Editing a minibinder against a bacterial RloB domain-containing protein

Target sequence: MSKKRNVPAHGRKAARSRRPRKRRFLVVAGGAVTEKQYFKQLESLYDVIIDYQQKNNSPKQLAELAVKLKREDKRDTSTDCYERIWVVVDVDDFHDHGEAARICNDNGIELIISNPCFEVWLLDYVKACPSSYTLTPDVESAAAEAKVVGGTRNKYINTELIDKEHLEAAIHNAARHNTTENRQGRNRLAPNHEQEYAPWTDMPKVIEALQQASDNSK

Starting binder: SKLSEKDEYAVKYLKNKRPDLEKDPELASAIDELIEAIENQKSPEEIIAKAEKAIKVLEQRGLPPGHKKYLKNLLEYVVRQAKKKMQ

This is the structural model for those sequences.
């Protein structure tokens, strides 16, 4: 689509191109490399803006940062507000996901958990994560062996596998391991019981939201 | 003495689950013996034997299924890591 920009003569407001403004999303996350790269791909895939704010903080602290950024966004009249705000976290060795969920729910922010880690979702691009994959080292090894990650310290996504073609498989595979039993643990978020709802990923919710945003913009 | 990253992981998470076992002295003892064997860097064969003993005890318990699944997976992880050291 050619971008139409009707630049006015002196004193007249520009008639804007009929191309819609890109929809804006915010991710607040602890991951500095893998998740950031992944969301950059989603930005391109769905032709949206995904601002990525990284802090090496706990889930609760990231939820608090997301609230602060939401308030700042609402005061900024130069841009449309973020359509959705996602706090994207691993389970790792944190125990404050319940507090994070409360903060997110109270403020119209969505908590997105991958248990034990984000690589569950990456592995779903190539196979359903087996129920035995409840430990970070097992998931990280499986992701590297499946070649969905590589490079330095296996932090870089393999874009030949993590792509649009395999995305529907990832959604299907996540549904297979996001069992009703694990859903109960995910909803409860009891401290010190986090590994009991593994494997798990909320990432299909993110994909659904972006697909709906893309469909509605057409 | 320094443990490998994978042994540090196993000990950390076995210890995290240890308080849940206070009312089960047989399972608690099996887990404690395994932790001690890993921390003292006992032979892979001894670590495997203790982990498999702990699995056997665990399977006879009426723990909630999520607890049983998690702890079994952790013990099996220990077995796999010890077997790699034998190769």
């Amino acid at each position: 689509m050619s971008k139409k920009r009707n630049v006015p003569a002196h004193g007249r407001k520009a008639a804007r191109s009929r191309r819609p403004r890109k929809r804006r999303f915010l991710v607040v996350a602890g991951g500095a490399v893998t998740e950031k790269q992944y969301f950059k791909q989603l930005e391109s895939l769905y032709d949206v803006i995904i601002d990525y704010q990284q802090k090496n903080n706990s889930p609760k602290q990231l939820a608090e940062l997301a609230v602060k950024l939401k308030r700042e966004d609402k005061r900024d009249t130069s841009t449309d507000c973020y359509e959705r705000i996602w706090v994207v976290v691993d389970v790792d060795d944190f125990h404050d996901h319940g507090e994070a969920a409360r903060i997110c729910n109270d403020n119209g922010i969505e908590l997105i958990i991958s248990n034990p880690c984000f690589e569950v979702w990456l592995l779903d691009y190539v196979k359903a994560c087996p129920s035995s994959y409840t430990l970070t080292p097992d998931v990280e090894s499986a992701a590297a062996e499946a070649k969905v990650v590589g490079g330095t310290r296996n932090k870089y996504i393999n874009t030949e596998l993590i792509d649009k073609e395999h995305l529907e498989a990832a959604i299907h595979n996540a549904a297979r391991h996001n069992t009703t039993e694990n859903r109960q643990g995910r909803n409860r978020l009891a401290p010190n019981h986090e590994q009991e709802y593994a494997p798990w990923t909320d990432m299909p919710k993110v994909i659904e939201a972006l697909q709906q945003a893309s469909d509605n913009s057409k | 003495s320094k443990l490998s990253e994978k042994d540090e992981y196993a000990v950390k998470y076995l210890k995290n689950k240890r308080p849940d076992l206070e009312k089960d002295p047989e399972l608690a003892s099996a887990i404690d013996e395994l932790i001690e064997a890993i921390e003292n860097q006992k032979s892979p064969e001894e670590i495997i034997a203790k982990a498999e003993k702990a699995i056997k005890v665990l399977e006879q318990r009426g723990l909630p299924p999520g607890h049983k699944k998690y702890l079994k997976n952790l013990l099996e992880y220990v077995v796999r890591q010890a077997k790699k050291k034998m190769q």

All the structures and outcomes here are model predictions, and none has been checked at the bench.

Trial 1 was Y70A, in binder helix 4, where the tyrosine lay against target L135 and Q195. One would expect this variant to bind about as tightly as the starting design, which remained the working design. Alanine touched target Q195 and E196, and several nearby contacts rearranged, so the ring seemed dispensable in this setting.

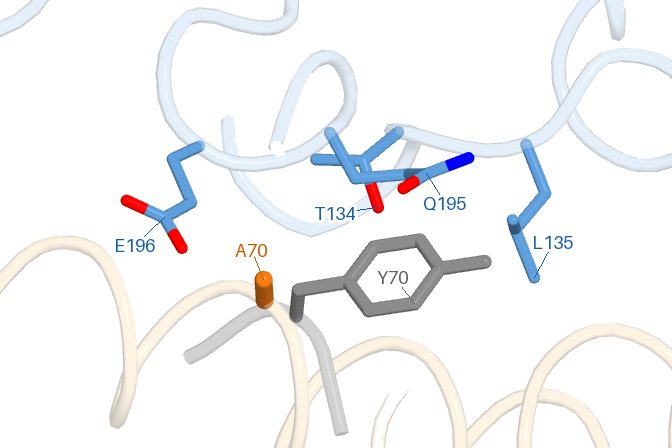
Y70A near target T134, L135, Q195 and E196, with the old side chain gray, the new one orange and target residues blue. These views use one predicted model apiece and draw its polar contacts as dashes; a bond that most other predictions lack is treated as absent in the text.

Trial 2 was Y77R, also in helix 4, replacing a ring that rested on target L135 and P137. With it, the predicted hold loosened, and the edit was dropped. The variant could not be placed reliably. A flexible, charged side chain is probably a poor cover for those two nonpolar residues.

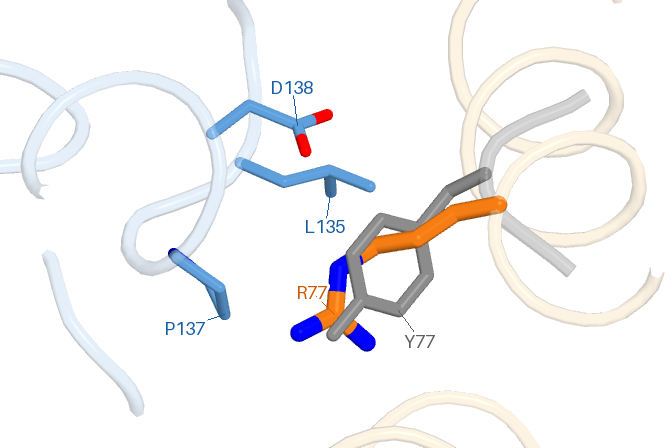
Y77R with target L135, P137 and D138.

Trial 3 was K69R+Y77F. Binder K69 hydrogen-bonded to the backbone of target A198, and Y77 sat on L135 and P137. The pair was a keeper, predicted to bind better, and became the working design. R69 kept the A198 bond and added bonds to target N182 and the S131 backbone, while F77 kept the packing and also touched D138. Binder H67 lost its hydrogen bonds to target H193 and E196. Arginine's extra donors and a retained ring both make sense, but neither edit can take the credit alone.

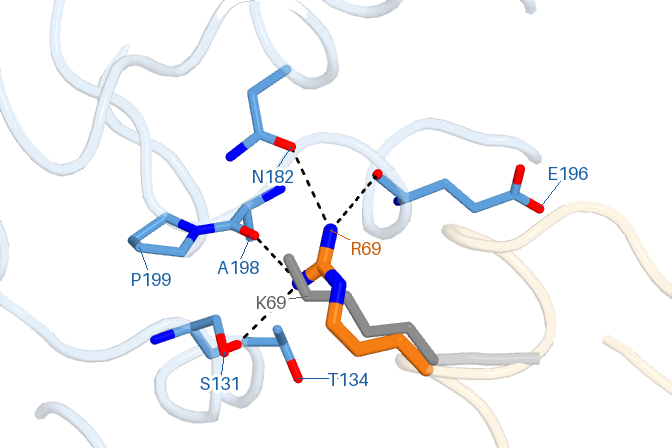
K69R with target S131, T134, N182, E196, A198 and P199.

Trial 4 was R69Y, replacing the arginine bonded to target S131, N182 and A198. One would expect far weaker binding than from the working design, so it was dropped. No dependable pose emerged. A stiff ring with one hydroxyl presumably cannot reach several acceptors as arginine does.

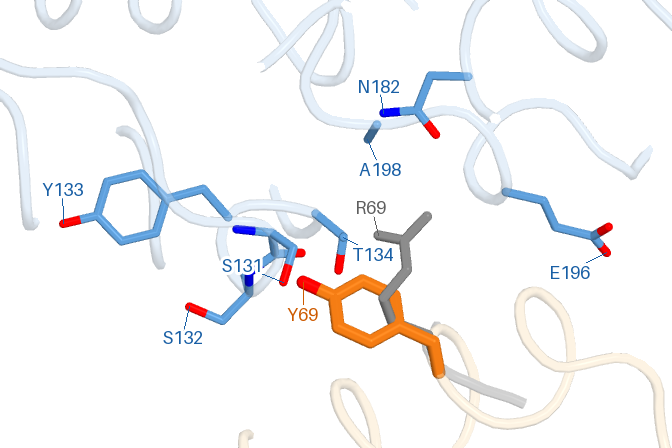
R69Y, overlaid on the earlier design's pose, with target S131 to T134, N182, E196 and A198.

Trial 5 was H67L in helix 4, where the histidine by now only leaned on target E196. With leucine present, the modelled hold tightened, and the edit joined the working design. Leucine touched the same residue, so the contacts do not explain the gain. Perhaps a position no longer bonding to the target was better filled by a nonpolar, helix-friendly residue.

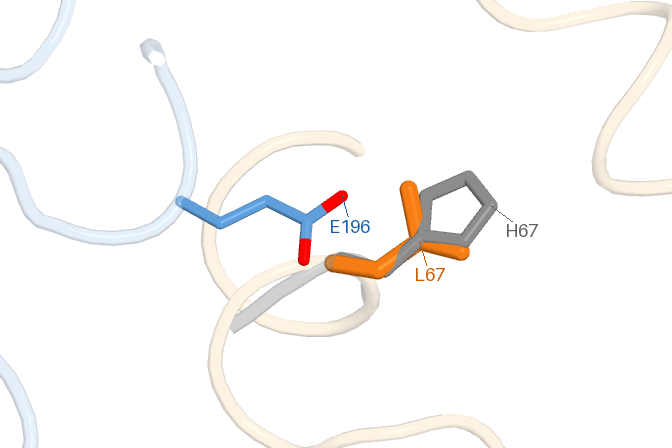
H67L beside target E196.

Trial 6 was R69W, at the arginine hydrogen-bonded to target N182 and the A198 backbone. This one was a drop, predicted to bind far worse. Tryptophan lay against target S131, S132 and T134, but the binder shifted, and its K17 and L67 lost contact with target E196. As with tyrosine, aromatic bulk seemed no substitute for the hydrogen bonds.

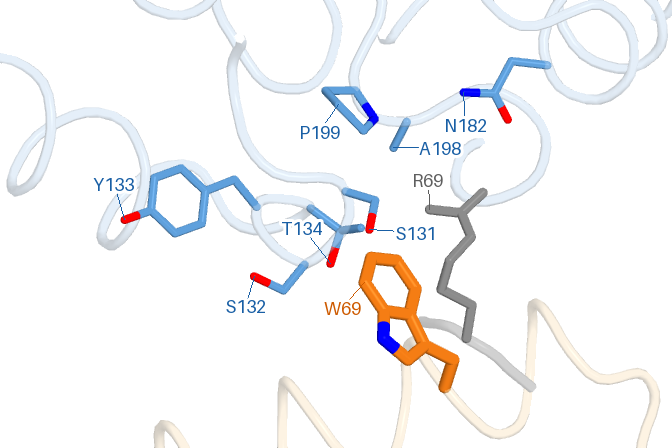
R69W with target S131 to T134, N182, A198 and P199.

Trial 7 was K17E in binder helix 1. The lysine formed a salt bridge with target E196 and a hydrogen bond to the N192 backbone. One would expect much weaker binding, and the edit was discarded. The pose became uncertain. Glutamate can make neither interaction and would probably repel E196, which already had binder D20 nearby.

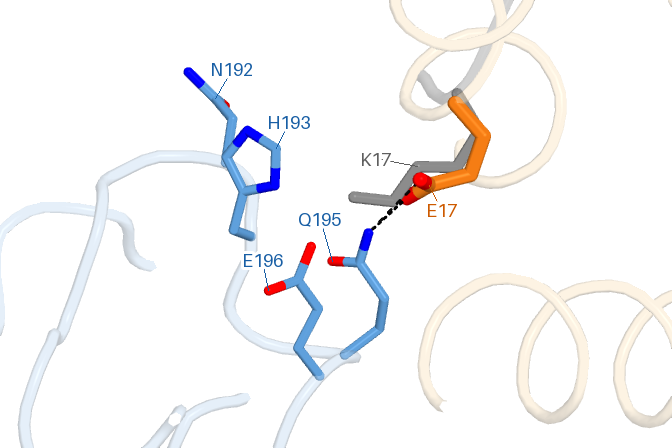
K17E with target N192, H193, Q195 and E196.

Trial 8 was L74V in helix 4, shortening a side chain that nestled against target L135. The predicted hold loosened sharply, so leucine stayed. There was no trustworthy pose to inspect, but valine may fall short of L135, and its branching near the backbone suits a helix less well.

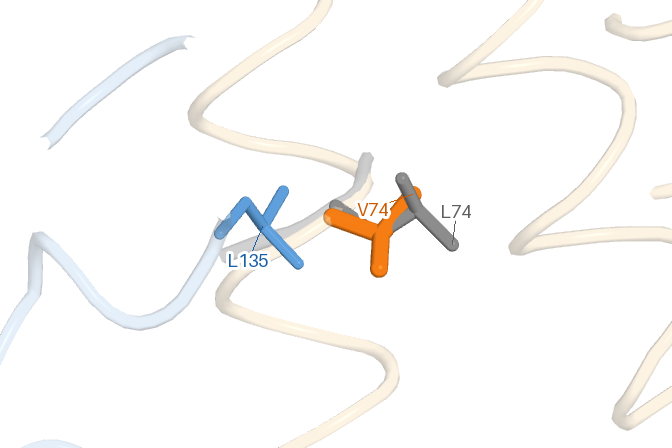
L74V beside target L135.

Trial 9 was K17R, again at the lysine linking target E196 and the N192 backbone. The variant was dropped, with much worse predicted binding. Arginine kept the N192 bond but engaged Q195 instead of E196, and binder L67 lost E196 too. Positive charge alone was apparently not enough; lysine's length and compact tip may place it where it is needed.

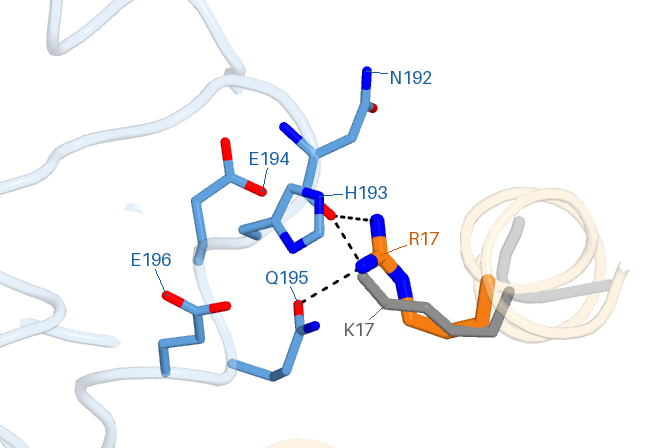
K17R with target N192 to E196.

Trial 10 was P65M in helix 4, where proline only grazed target E181. One would expect binding about as tight as before, and the working design stayed unchanged. Methionine did settle against E181, but a nonpolar contact with a charged residue probably offers little.

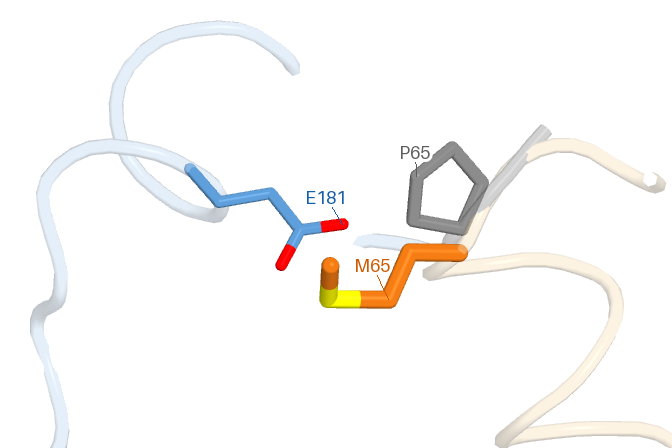
P65M beside target E181.

Trial 11 was N16L in helix 1, where asparagine just brushed target H95 and N192. With this edit the computed hold tightened, and it was carried forward. Leucine packed against H95. The likely benefit was a firmer contact with that ring, perhaps helped by leucine's stronger preference for helices.

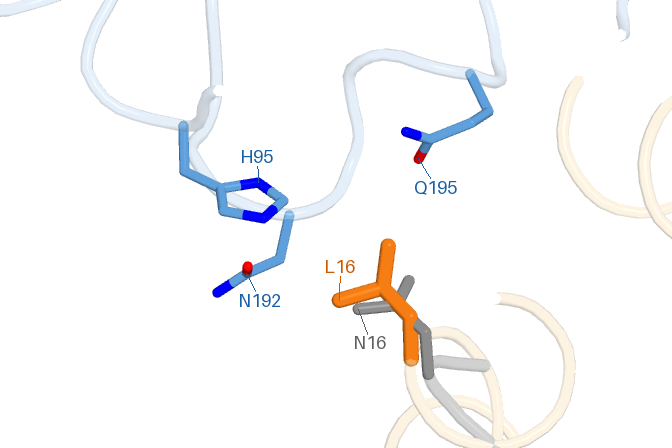
N16L with target H95, N192 and Q195.

Trial 12 was N73Q+F77K, both in helix 4. Binder N73 touched target S132 and hydrogen-bonded to T134, while F77 covered L135 and P137. The pair was predicted to bind far worse and was dropped. No clear pose was found. Lysine at 77 recalls the arginine in trial 2, but the longer amide at 73 could also have hurt.

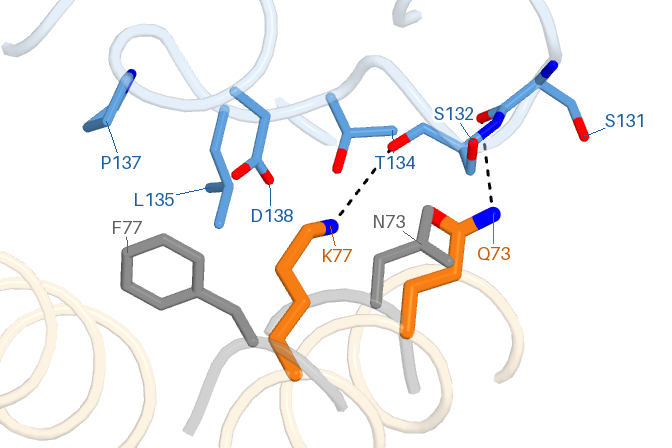
N73Q+F77K with target S131, S132, T134, L135, P137 and D138.

Trial 13 was K12I+Y70R. K12, in binder helix 1, lay against target D93 and formed a salt bridge with it, while Y70 touched L135 and Q195. One would expect far weaker binding, and neither edit was kept. The model could not settle on a pose. Losing the charge facing D93 or adding one beside L135 could each be responsible.

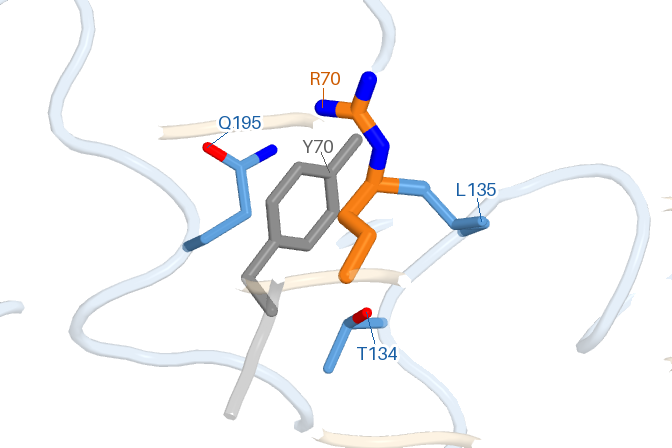
Y70R with target T134, L135 and Q195.

Trial 14 was K12F+L67N, replacing the binder's salt bridge partner for target D93 and the leucine resting on E196. With both present, the predicted hold loosened, so they were dropped. Each new residue still touched the same target residue, but the salt bridge was gone and position 67 was polar again. Either change might account for the loss.

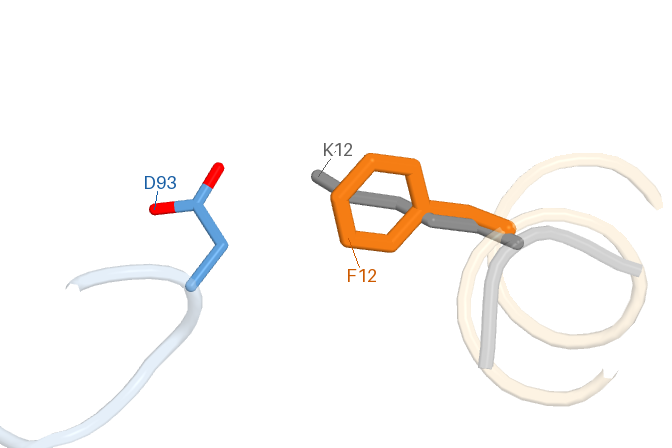
K12F beside target D93.

Trial 15 was K12R, changing only the lysine paired with target D93. The prediction was no real gain or loss, and lysine stayed. Arginine hardly reached D93, so a close salt bridge did not seem essential, although keeping a positive charge nearby may have mattered.

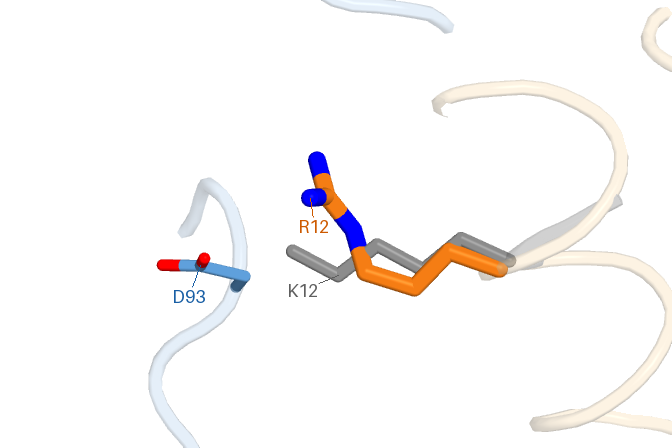
K12R beside target D93.

Trial 16 was F77H, at the ring covering target L135 and P137. One would expect this variant to bind much more weakly, and it was discarded. Histidine kept L135 and hydrogen-bonded to target D138, but lost P137. Even with new polar contacts from binder K6 and Y13, a smaller, more polar ring seemed a poor trade on this nonpolar patch.

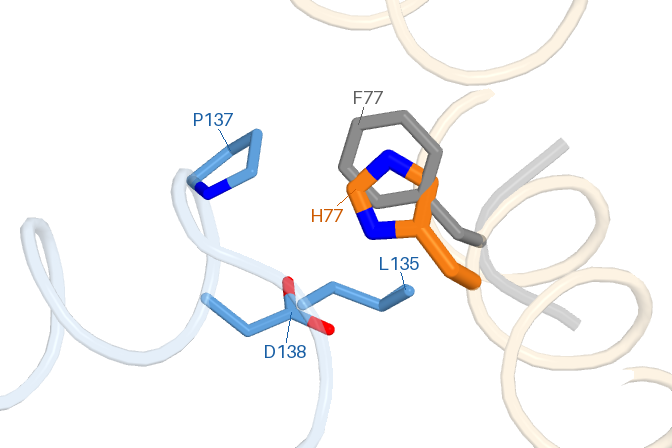
F77H with target L135, P137 and D138.

Trial 17 was K12N+Y70T, at the binder residues touching target D93 and target L135 and Q195, respectively. The modelled hold loosened greatly, and the pair was dropped. N12 had no stable partner, T70 touched target T134 and E196, and binder Y13 and G66 lost hydrogen bonds to target D92 and E181. Alanine's earlier tolerance at 70 does not clear threonine, so the blame cannot be assigned.

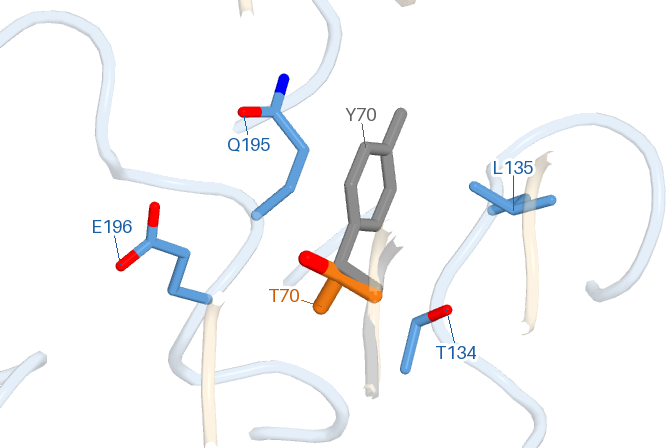
Y70T with target T134, L135, Q195 and E196.

Trial 18 was L16H, replacing the leucine against target H95. Predicted binding was about level, so the working design kept leucine. Histidine leaned on target N192 instead, suggesting that this position can use either neighbour and need not be strictly nonpolar.

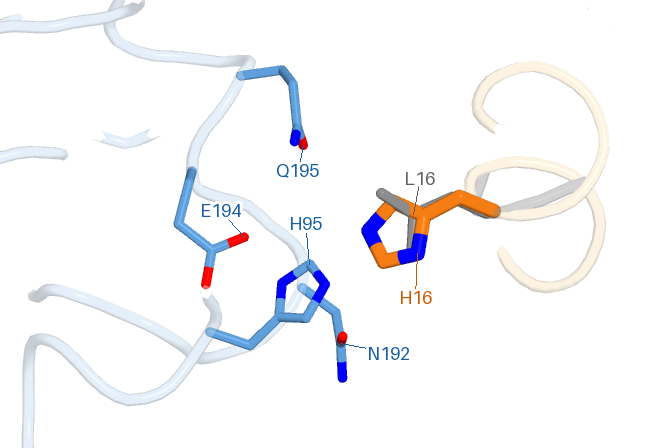
L16H with target H95, N192, E194 and Q195.

The best design overall carried N16L+H67L+K69R+Y77F. It was predicted to bind far better than the start, with a confidently modelled interface.

Final binder: SKLSEKDEYAVKYLKLKRPDLEKDPELASAIDELIEAIENQKSPEEIIAKAEKAIKVLEQRGLPPGLKRYLKNLLEFVVRQAKKKMQ

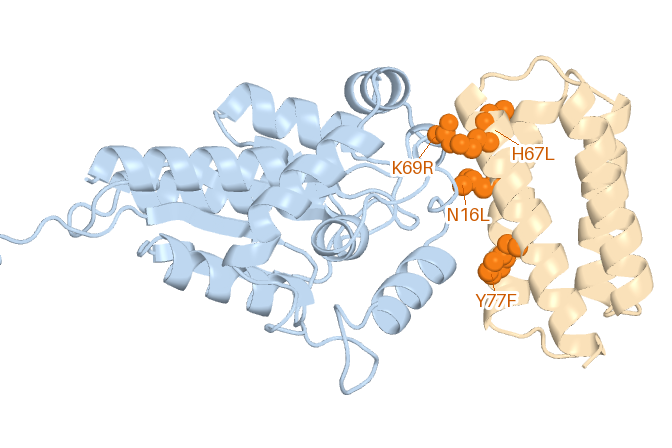
The whole final complex, with the target pale blue, the binder pale orange and the changed side chains as orange spheres.

For this target, the predictions favor nonpolar cover over L135 and P137, supplied by leucine at binder position 74 and phenylalanine or tyrosine at 77. They disfavor valine at 74, and histidine or a positive charge at 77. Binder Y9 also covered this patch, and R80 paired with target D138, though neither was varied.

On the polar side, the predictions favor lysine specifically at binder 17, facing target E196 and N192. Position 69 suits a long, positive hydrogen-bond donor rather than a ring; in the final model, arginine there reached target S131, E181, N182 and A198. Lysine or arginine is the safer choice at binder 12, near target D93, although the uncharged replacements were only tried alongside other edits.

Leucine is favored at binder 67, and leucine or histidine at 16, while 65 and 70 each tolerated a substitution without gain. Above all, the predictions argue against trading the nonpolar cover or the well-placed charges for new contacts, since several variants picked up contacts and still fared much worse.